# Designing a minibinder against polypyrimidine tract binding protein 3

Our target is polypyrimidine tract binding protein 3.

Target sequence: MSSAHLSTVDGPERLCVSGCAQHIPSQVLHLRQLPVDVSEQELLALALPFGRVTKLITVRTKHQAFLEMASEEAAVTMVNFYASAPPTVRNQPVFIQYSTHRELKTDNMNNQDI

Starting binder: SSSSSSSEFEAKVLKKARKNFKEAIKDMSNKEADTFLELVEQAGAHPKLAEILRELVEEKKASQ

Computed backbone of the complex, before any changes:
Amino acid sequence: MSSAHLSTVDGPERLCVSGCAQHIPSQVLHLRQLPVDVSEQELLALALPFGRVTKLITVRTKHQAFLEMASEEAAVTMVNFYASAPPTVRNQPVFIQYSTHRELKTDNMNNQDI
Amino acid sequence: SSSSSSSEFEAKVLKKARKNFKEAIKDMSNKEADTFLELVEQAGAHPKLAEILRELVEEKKASQ
């Protein structure tokens, strides 16, 4: 039963600039404030309760990662759950939000990158 | 009650999480499953998620 879309009773609190895109649901999530040496297992531990992860890209020099869930529903569930229960990695708070990307594309053909 | 919508959301998440965890550990070795359980417990996301995974890992080992 898909009855209640929640997205909105609040109305527009502010003008929509690039920051506002972070409230628009997407299957790609942006994780910030990650440890430099974060492992894939640590990132997967955060996401797996909510569904399969289809792509994971880490940007270690920026302490960030992008994580694509198999469905938008899974990503929305993950964001909503962590909004009330902020996650940590190695006792460091991690920020999770929707990405402006709608899908992750790897331009490295024939690479083993994830 | 006013908290029922929050409780219903949590229950839905936990039910789906059990299914997802079971799939994930199905292909893991026992060591990999133990490491994953530790990560989930230490992440501090939710104690009920960690409890569900612990039950599944123990069940997996017992069935071998």
């Amino acid at each position: 039963m898909s009855s209640a879309h929640l997205s909105t009773v609040d109305g527009p609190e502010r003008l929509c600039v690039s920051g506002c895109a972070q409230h628009i649901p997407s299957q790609v999530l942006h994780l910030r404030q990650l440890p430099v040496d974060v492992s894939e297992q640590e990132l997967l531990a955060l996401a797996l309760p909510f569904g399969r992860v289809t792509k994971l890209i880490t940007v270690r020099t920026k302490h960030q990662a992008f994580l694509e869930m198999a469905s938008e529903e899974a990503a929305v569930t993950m964001v909503n759950f962590y909004a009330s229960a902020p996650p940590t990695v190695r006792n460091q708070p991690v920020f999770i939000q929707y990405s402006t990307h709608r899908e992750l594309k790897t331009d490295n053909m024939n690479n083993q990158d994830i | 009650s006013s908290s029922s919508s929050s409780s219903e959301f949590e229950a839905k998440v936990l039910k789906k999480a059990r299914k997802n965890f079971k799939e994930a550990i199905k292909d893991m070795s026992n060591k990999e499953a133990d490491t994953f359980l530790e990560l989930v417990e230490q992440a501090g996301a939710h104690p009920k998620l960690a409890e569900i995974l612990r039950e599944l890992v123990e069940e997996k080992k017992a069935s071998q």

Every structure and binding effect we discuss is computed rather than measured.

## Round 1

In this binder, K16->M + F36->L is predicted to boost binding. Binder K16 only grazes the target, whereas methionine settles against target F50 and T77, plausibly a better home for a nonpolar chain. Leucine at 36 keeps phenylalanine's contacts with target A45 and L48. We can't divide the credit here, and both substitutions enter the parent sequence, our best design so far.

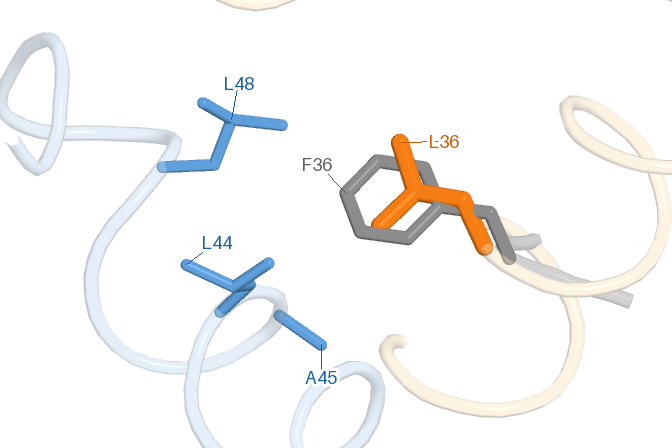
F36->L beside target L44, A45 and L48, with the old side chain gray, the new one orange and target residues blue. Throughout, dashed lines are the polar contacts of just the one model drawn; only those that persist from model to model count as bonds in the text.

## Round 2

On this prediction, A24->Y + L36->F + A43->L would leave binding about the same. Binder Y24 and F36 both reach target Q41, the tyrosine through a hydrogen bond. Leucine at 43 meets target A45, L46 and V89, but gives up alanine's backbone hydrogen bonds to target T88. Gains and losses may cancel, and we keep the parent sequence.

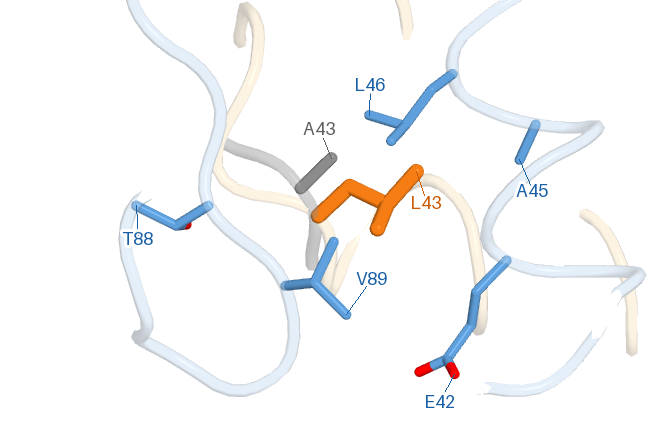
A43->L with target E42, A45, L46, T88 and V89.

## Round 3

If H46->N is introduced, the computed verdict for binding is essentially no change. Either side chain rests against target F81, suggesting that this binder loop position doesn't need a ring. Histidine stays.

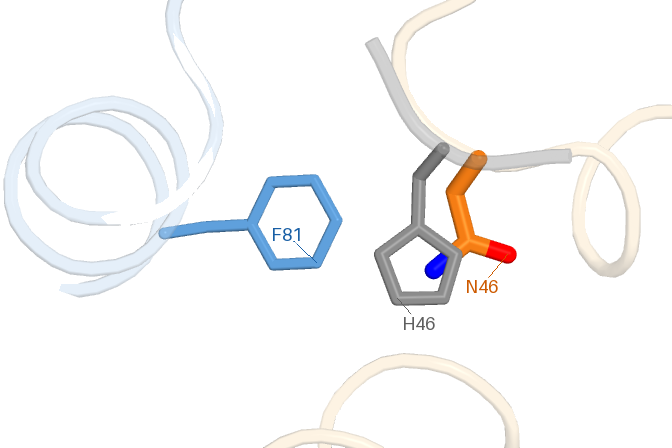
H46->N beside target F81.

## Round 4

S5->I + A45->I + L49->F boosts predicted binding. Binder position 5, previously without a steady partner, now touches target F81 and S84. I45 keeps alanine's contacts with target Y82 and P87, while F49, in the third helix, adds target F50 to P49 and F81. Meanwhile, hydrogen bonding to target T88 passes from binder A43 to G44.

Fuller burial of the target's aromatic surface is a likely explanation, though we can't single out one substitution. All three are carried forward.

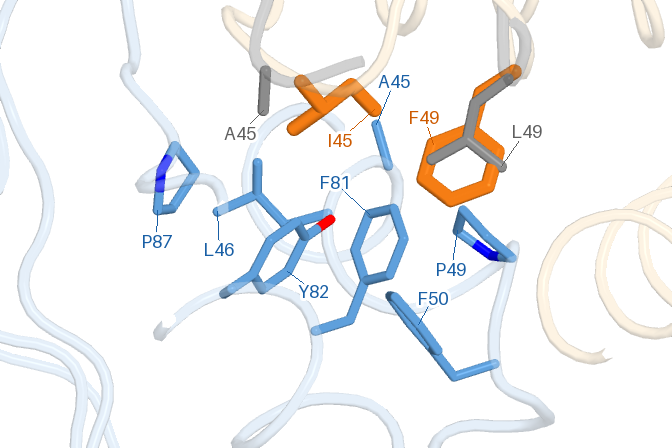
L49->F and A45->I with target P49, F50, F81, Y82 and P87.

## Round 5

On this prediction, F9->I + V13->I + L36->F would make binding far weaker. Binder F9 spans target T77, N80 and F81, and isoleucine holds none of them. I13 keeps target F50 but trades F81 for T77. Although F36 picks up target A45, binder G44 loses its backbone-to-backbone bond with target T88. The lost ring at 9 is one suspect among several. We discard the set.

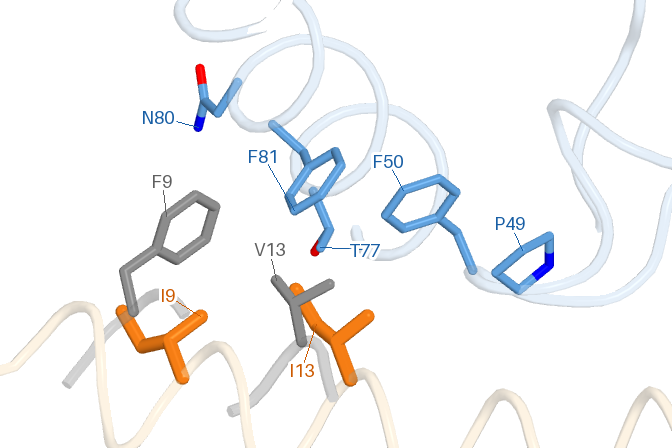
V13->I and F9->I with target F50, T77, N80 and F81.

## Round 6

With S4->V + A17->V + G44->A, the modelled verdict is little change in binding. Binder position 4 loses only a glancing contact with target S84. V17 still touches target P49 but lacks alanine's backbone hydrogen bond, and A44 loses glycine's bonds to target T88. New contacts from binder N20 to target F50 and G51 may compensate. The parent sequence stands.

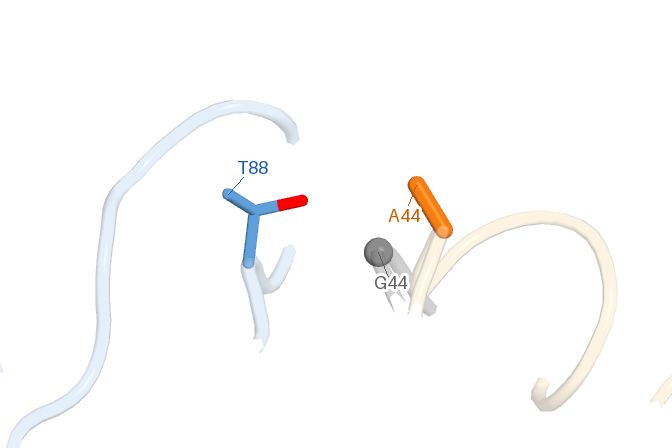
G44->A beside target T88.

## Round 7

In this binder, M16->R + Q42->N + I45->A is expected to reduce binding. Arginine forms a salt bridge with target E73 and keeps F50, but loses methionine's contact with T77. The smaller binder A45 lets go of target P87, and N42 merely brushes target T88. An exposed salt bridge may be poor payment for lost nonpolar contact. We keep none of these.

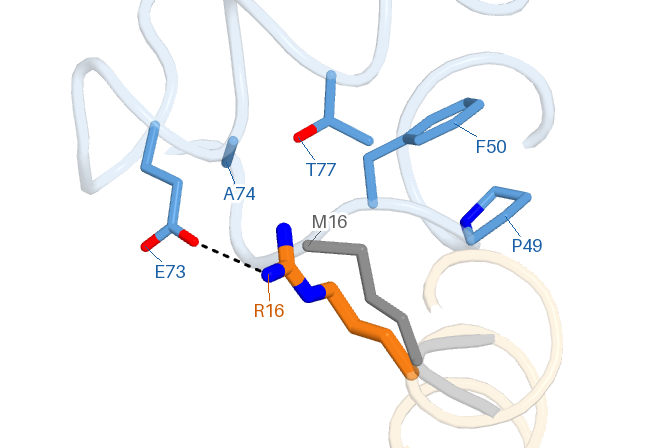
M16->R with target F50, E73 and T77.

## Round 8

A24->M + G44->S would make binding much weaker, according to the prediction. Methionine touches target L48 just as alanine does, but binder L36 loses that same partner. Serine at 44 loses the hydrogen bonds to target T88. Glycine's flexibility may suit this loop, yet the design with alanine there also lost those bonds and held level, so they don't fully explain the drop. The parent sequence stays.

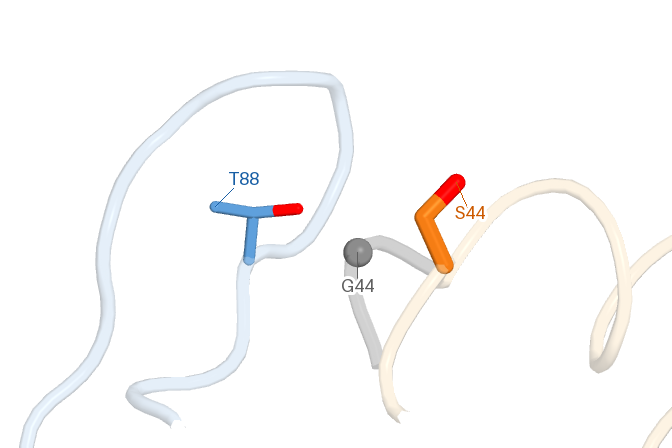
G44->S beside target T88.

## Round 9

If we introduce F9->H + I45->V, the predicted result is impaired binding. Histidine, smaller and more polar, holds none of phenylalanine's contacts with target T77, N80 and F81. Valine keeps target Y82 but no longer reaches P87. Both positions seem to favor hydrophobic bulk, though either could cause the loss. We leave both as they were.

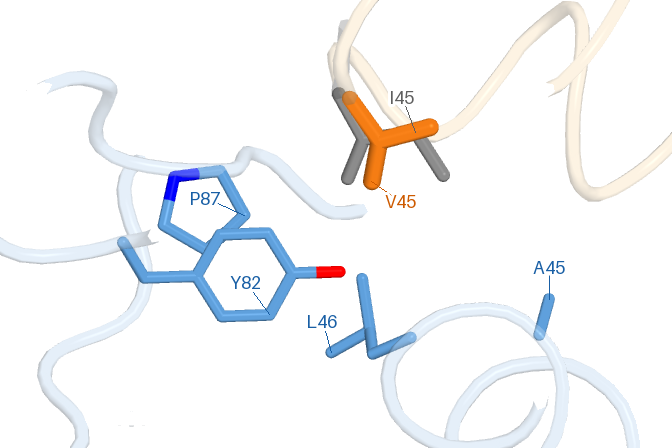
I45->V with target A45, L46, Y82 and P87.

## Round 10

M16->S + A43->R + H46->F reduces computed binding. Serine hydrogen-bonds to the backbone of target P49 but abandons F50 and T77. Binder R43 reaches target V89 and forms a salt bridge with E42, yet sits near the positive charge of target R90. Binder F46 simply keeps target F81. Lost packing and charge repulsion could both contribute, and we drop the set.

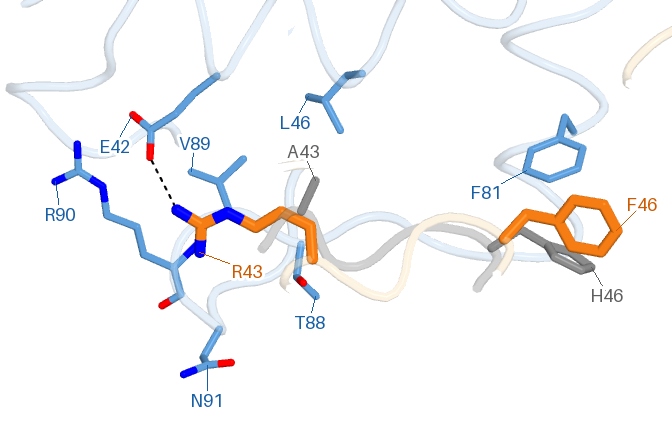
A43->R and H46->F with target E42, F81, V89 and R90.

## Round 11

On this prediction, L36->F would make binding weaker. Here we see this second-helix substitution alone. Phenylalanine keeps target L48 and adds A45, so the contacts don't explain the decline. Perhaps the rigid ring fits less comfortably. Leucine stays.

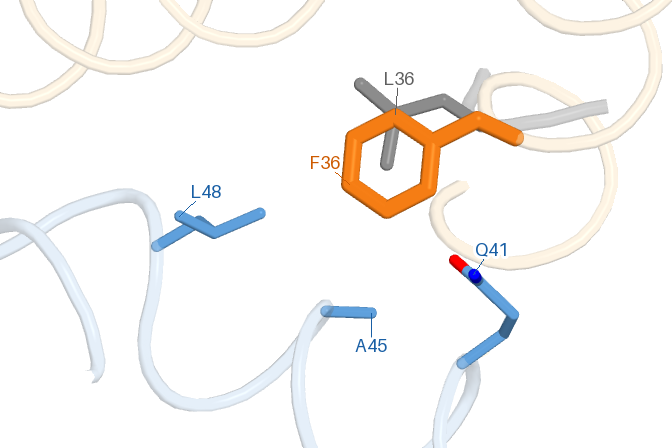
L36->F with target Q41, A45 and L48.

## Round 12

With N20->F + F49->L, the computed verdict is impairment of binding. Binder F20 spreads over target P49, F50 and G51, but cannot make asparagine's hydrogen bond to the P49 backbone. Binder L49 loses target F50 and F81, and binder M16 also slips off F50. The new ring apparently can't replace all that, so we retain the parent sequence.

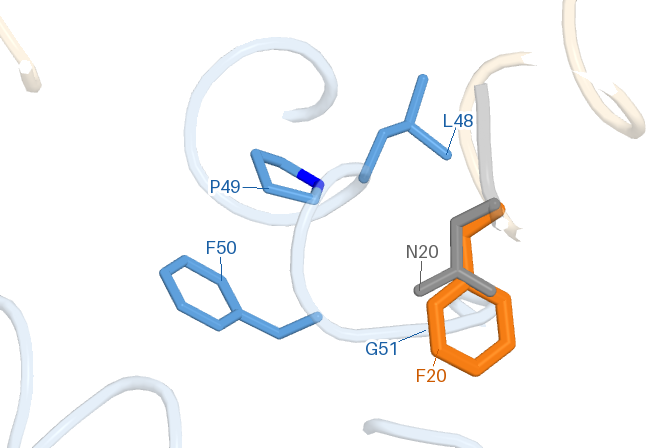
N20->F with target L48, P49, F50 and G51.

## Round 13

In this binder, A43->L is predicted to boost binding. Alanine only skims target L46 and T88, while leucine nestles against A45, L46 and V89, apparently filling a hydrophobic hollow.

Why no gain in round 2? There it came with two other substitutions, including L36->F, and cost hydrogen bonds to target T88. Here binder G44 supplies that link and keeps it. L43 joins the parent sequence.

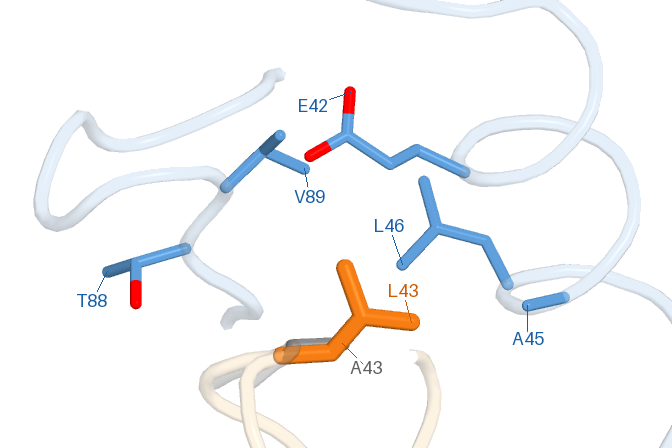
A43->L with target E42, A45, L46, T88 and V89.

## Round 14

S4->G + K12->R + Q42->G would leave predicted binding about where it is. Binder S4 and K12 are at the fringe of the interface, Q42 has no steady partner, and no replacement finds one. Little seems at stake, and we keep the parent sequence.

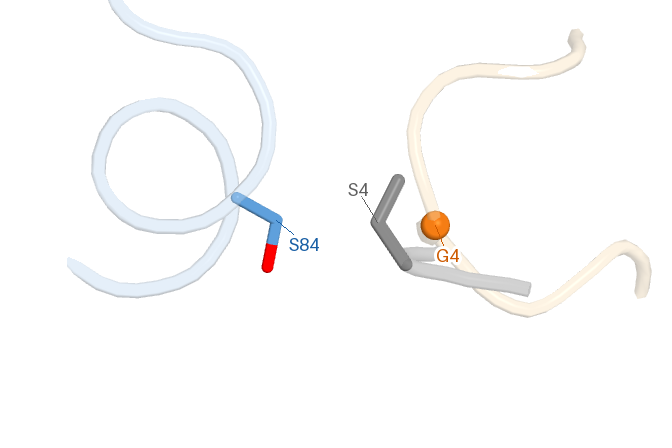
S4->G beside target S84.

## Round 15

If L43->Y is introduced, the modelled verdict is severe impairment of binding. Tyrosine loses leucine's fit against target A45, L46 and V89, only grazing E42, T88 and V89. Next door, binder G44 loses its backbone bond to target T88. The ring is probably too bulky for the hollow and disturbs the loop. Leucine stays.

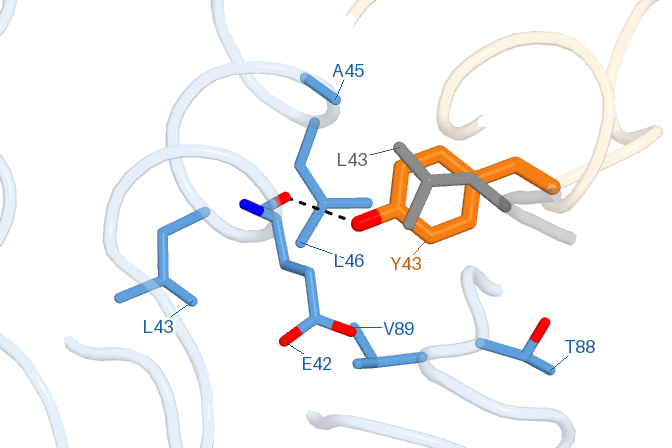
L43->Y with target E42, A45, L46, T88 and V89.

## Round 16

K12->R does not appreciably alter predicted binding. In the binder's first helix, lysine brushes target E73 and T77, while arginine keeps the charge but makes no lasting contact. As in round 14, the position looks peripheral, and lysine remains.

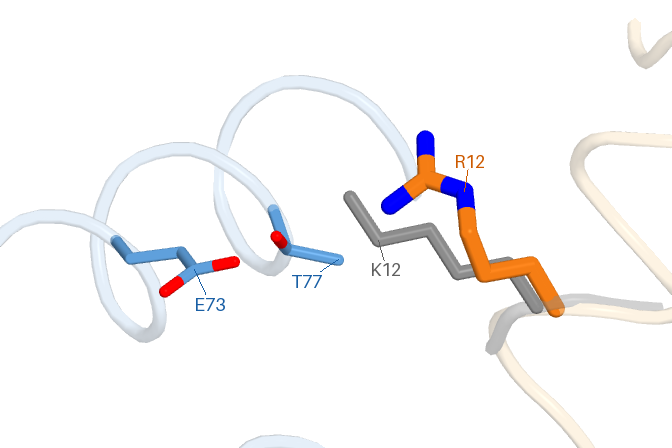
K12->R with target E73 and T77.

## What this target wants

Our best design comes from round 13 and carries S5->I + K16->M + F36->L + A43->L + A45->I + L49->F. It is predicted to bind far better than the starting binder, with a confidently modelled interface.

Final binder: SSSSISSEFEAKVLKMARKNFKEAIKDMSNKEADTLLELVEQLGIHPKFAEILRELVEEKKASQ

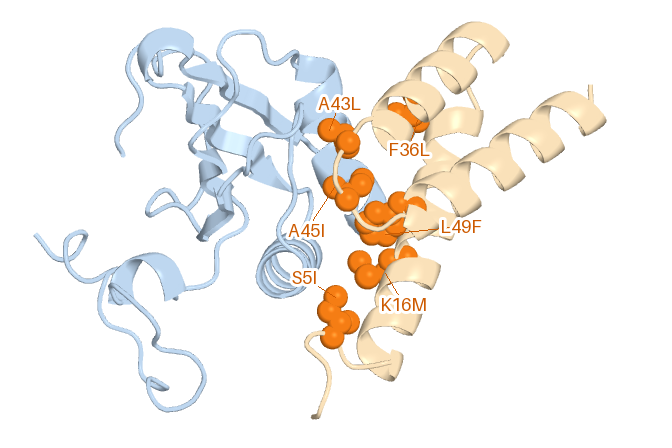
The final complex, with the target pale blue, the binder pale orange and side chains that differ from the start as orange spheres.

The predictions favor nonpolar cover for target P49, F50, T77 and F81. The binder supplies it with aromatic F9 and F49 and aliphatic I5, V13 and M16, although these were only varied in combination. Binder A17 and N20 add hydrogen bonds to the backbone of target P49.

The clearest preferences, each tested alone, are for leucine: at binder 36 against target L48, and at binder 43 against target A45, L46 and V89. Alongside, the favored loop has G44 bonding to target T88 and I45 against target Y82. Binder positions 4, 12, 42 and 46 appear tolerant.

The predictions argue against phenylalanine at binder 36 and tyrosine at 43. More tentatively, they discourage shrinking 9, 45 or 49, putting serine at 44, and trading the nonpolar contact at 16 for a salt bridge or hydrogen bond.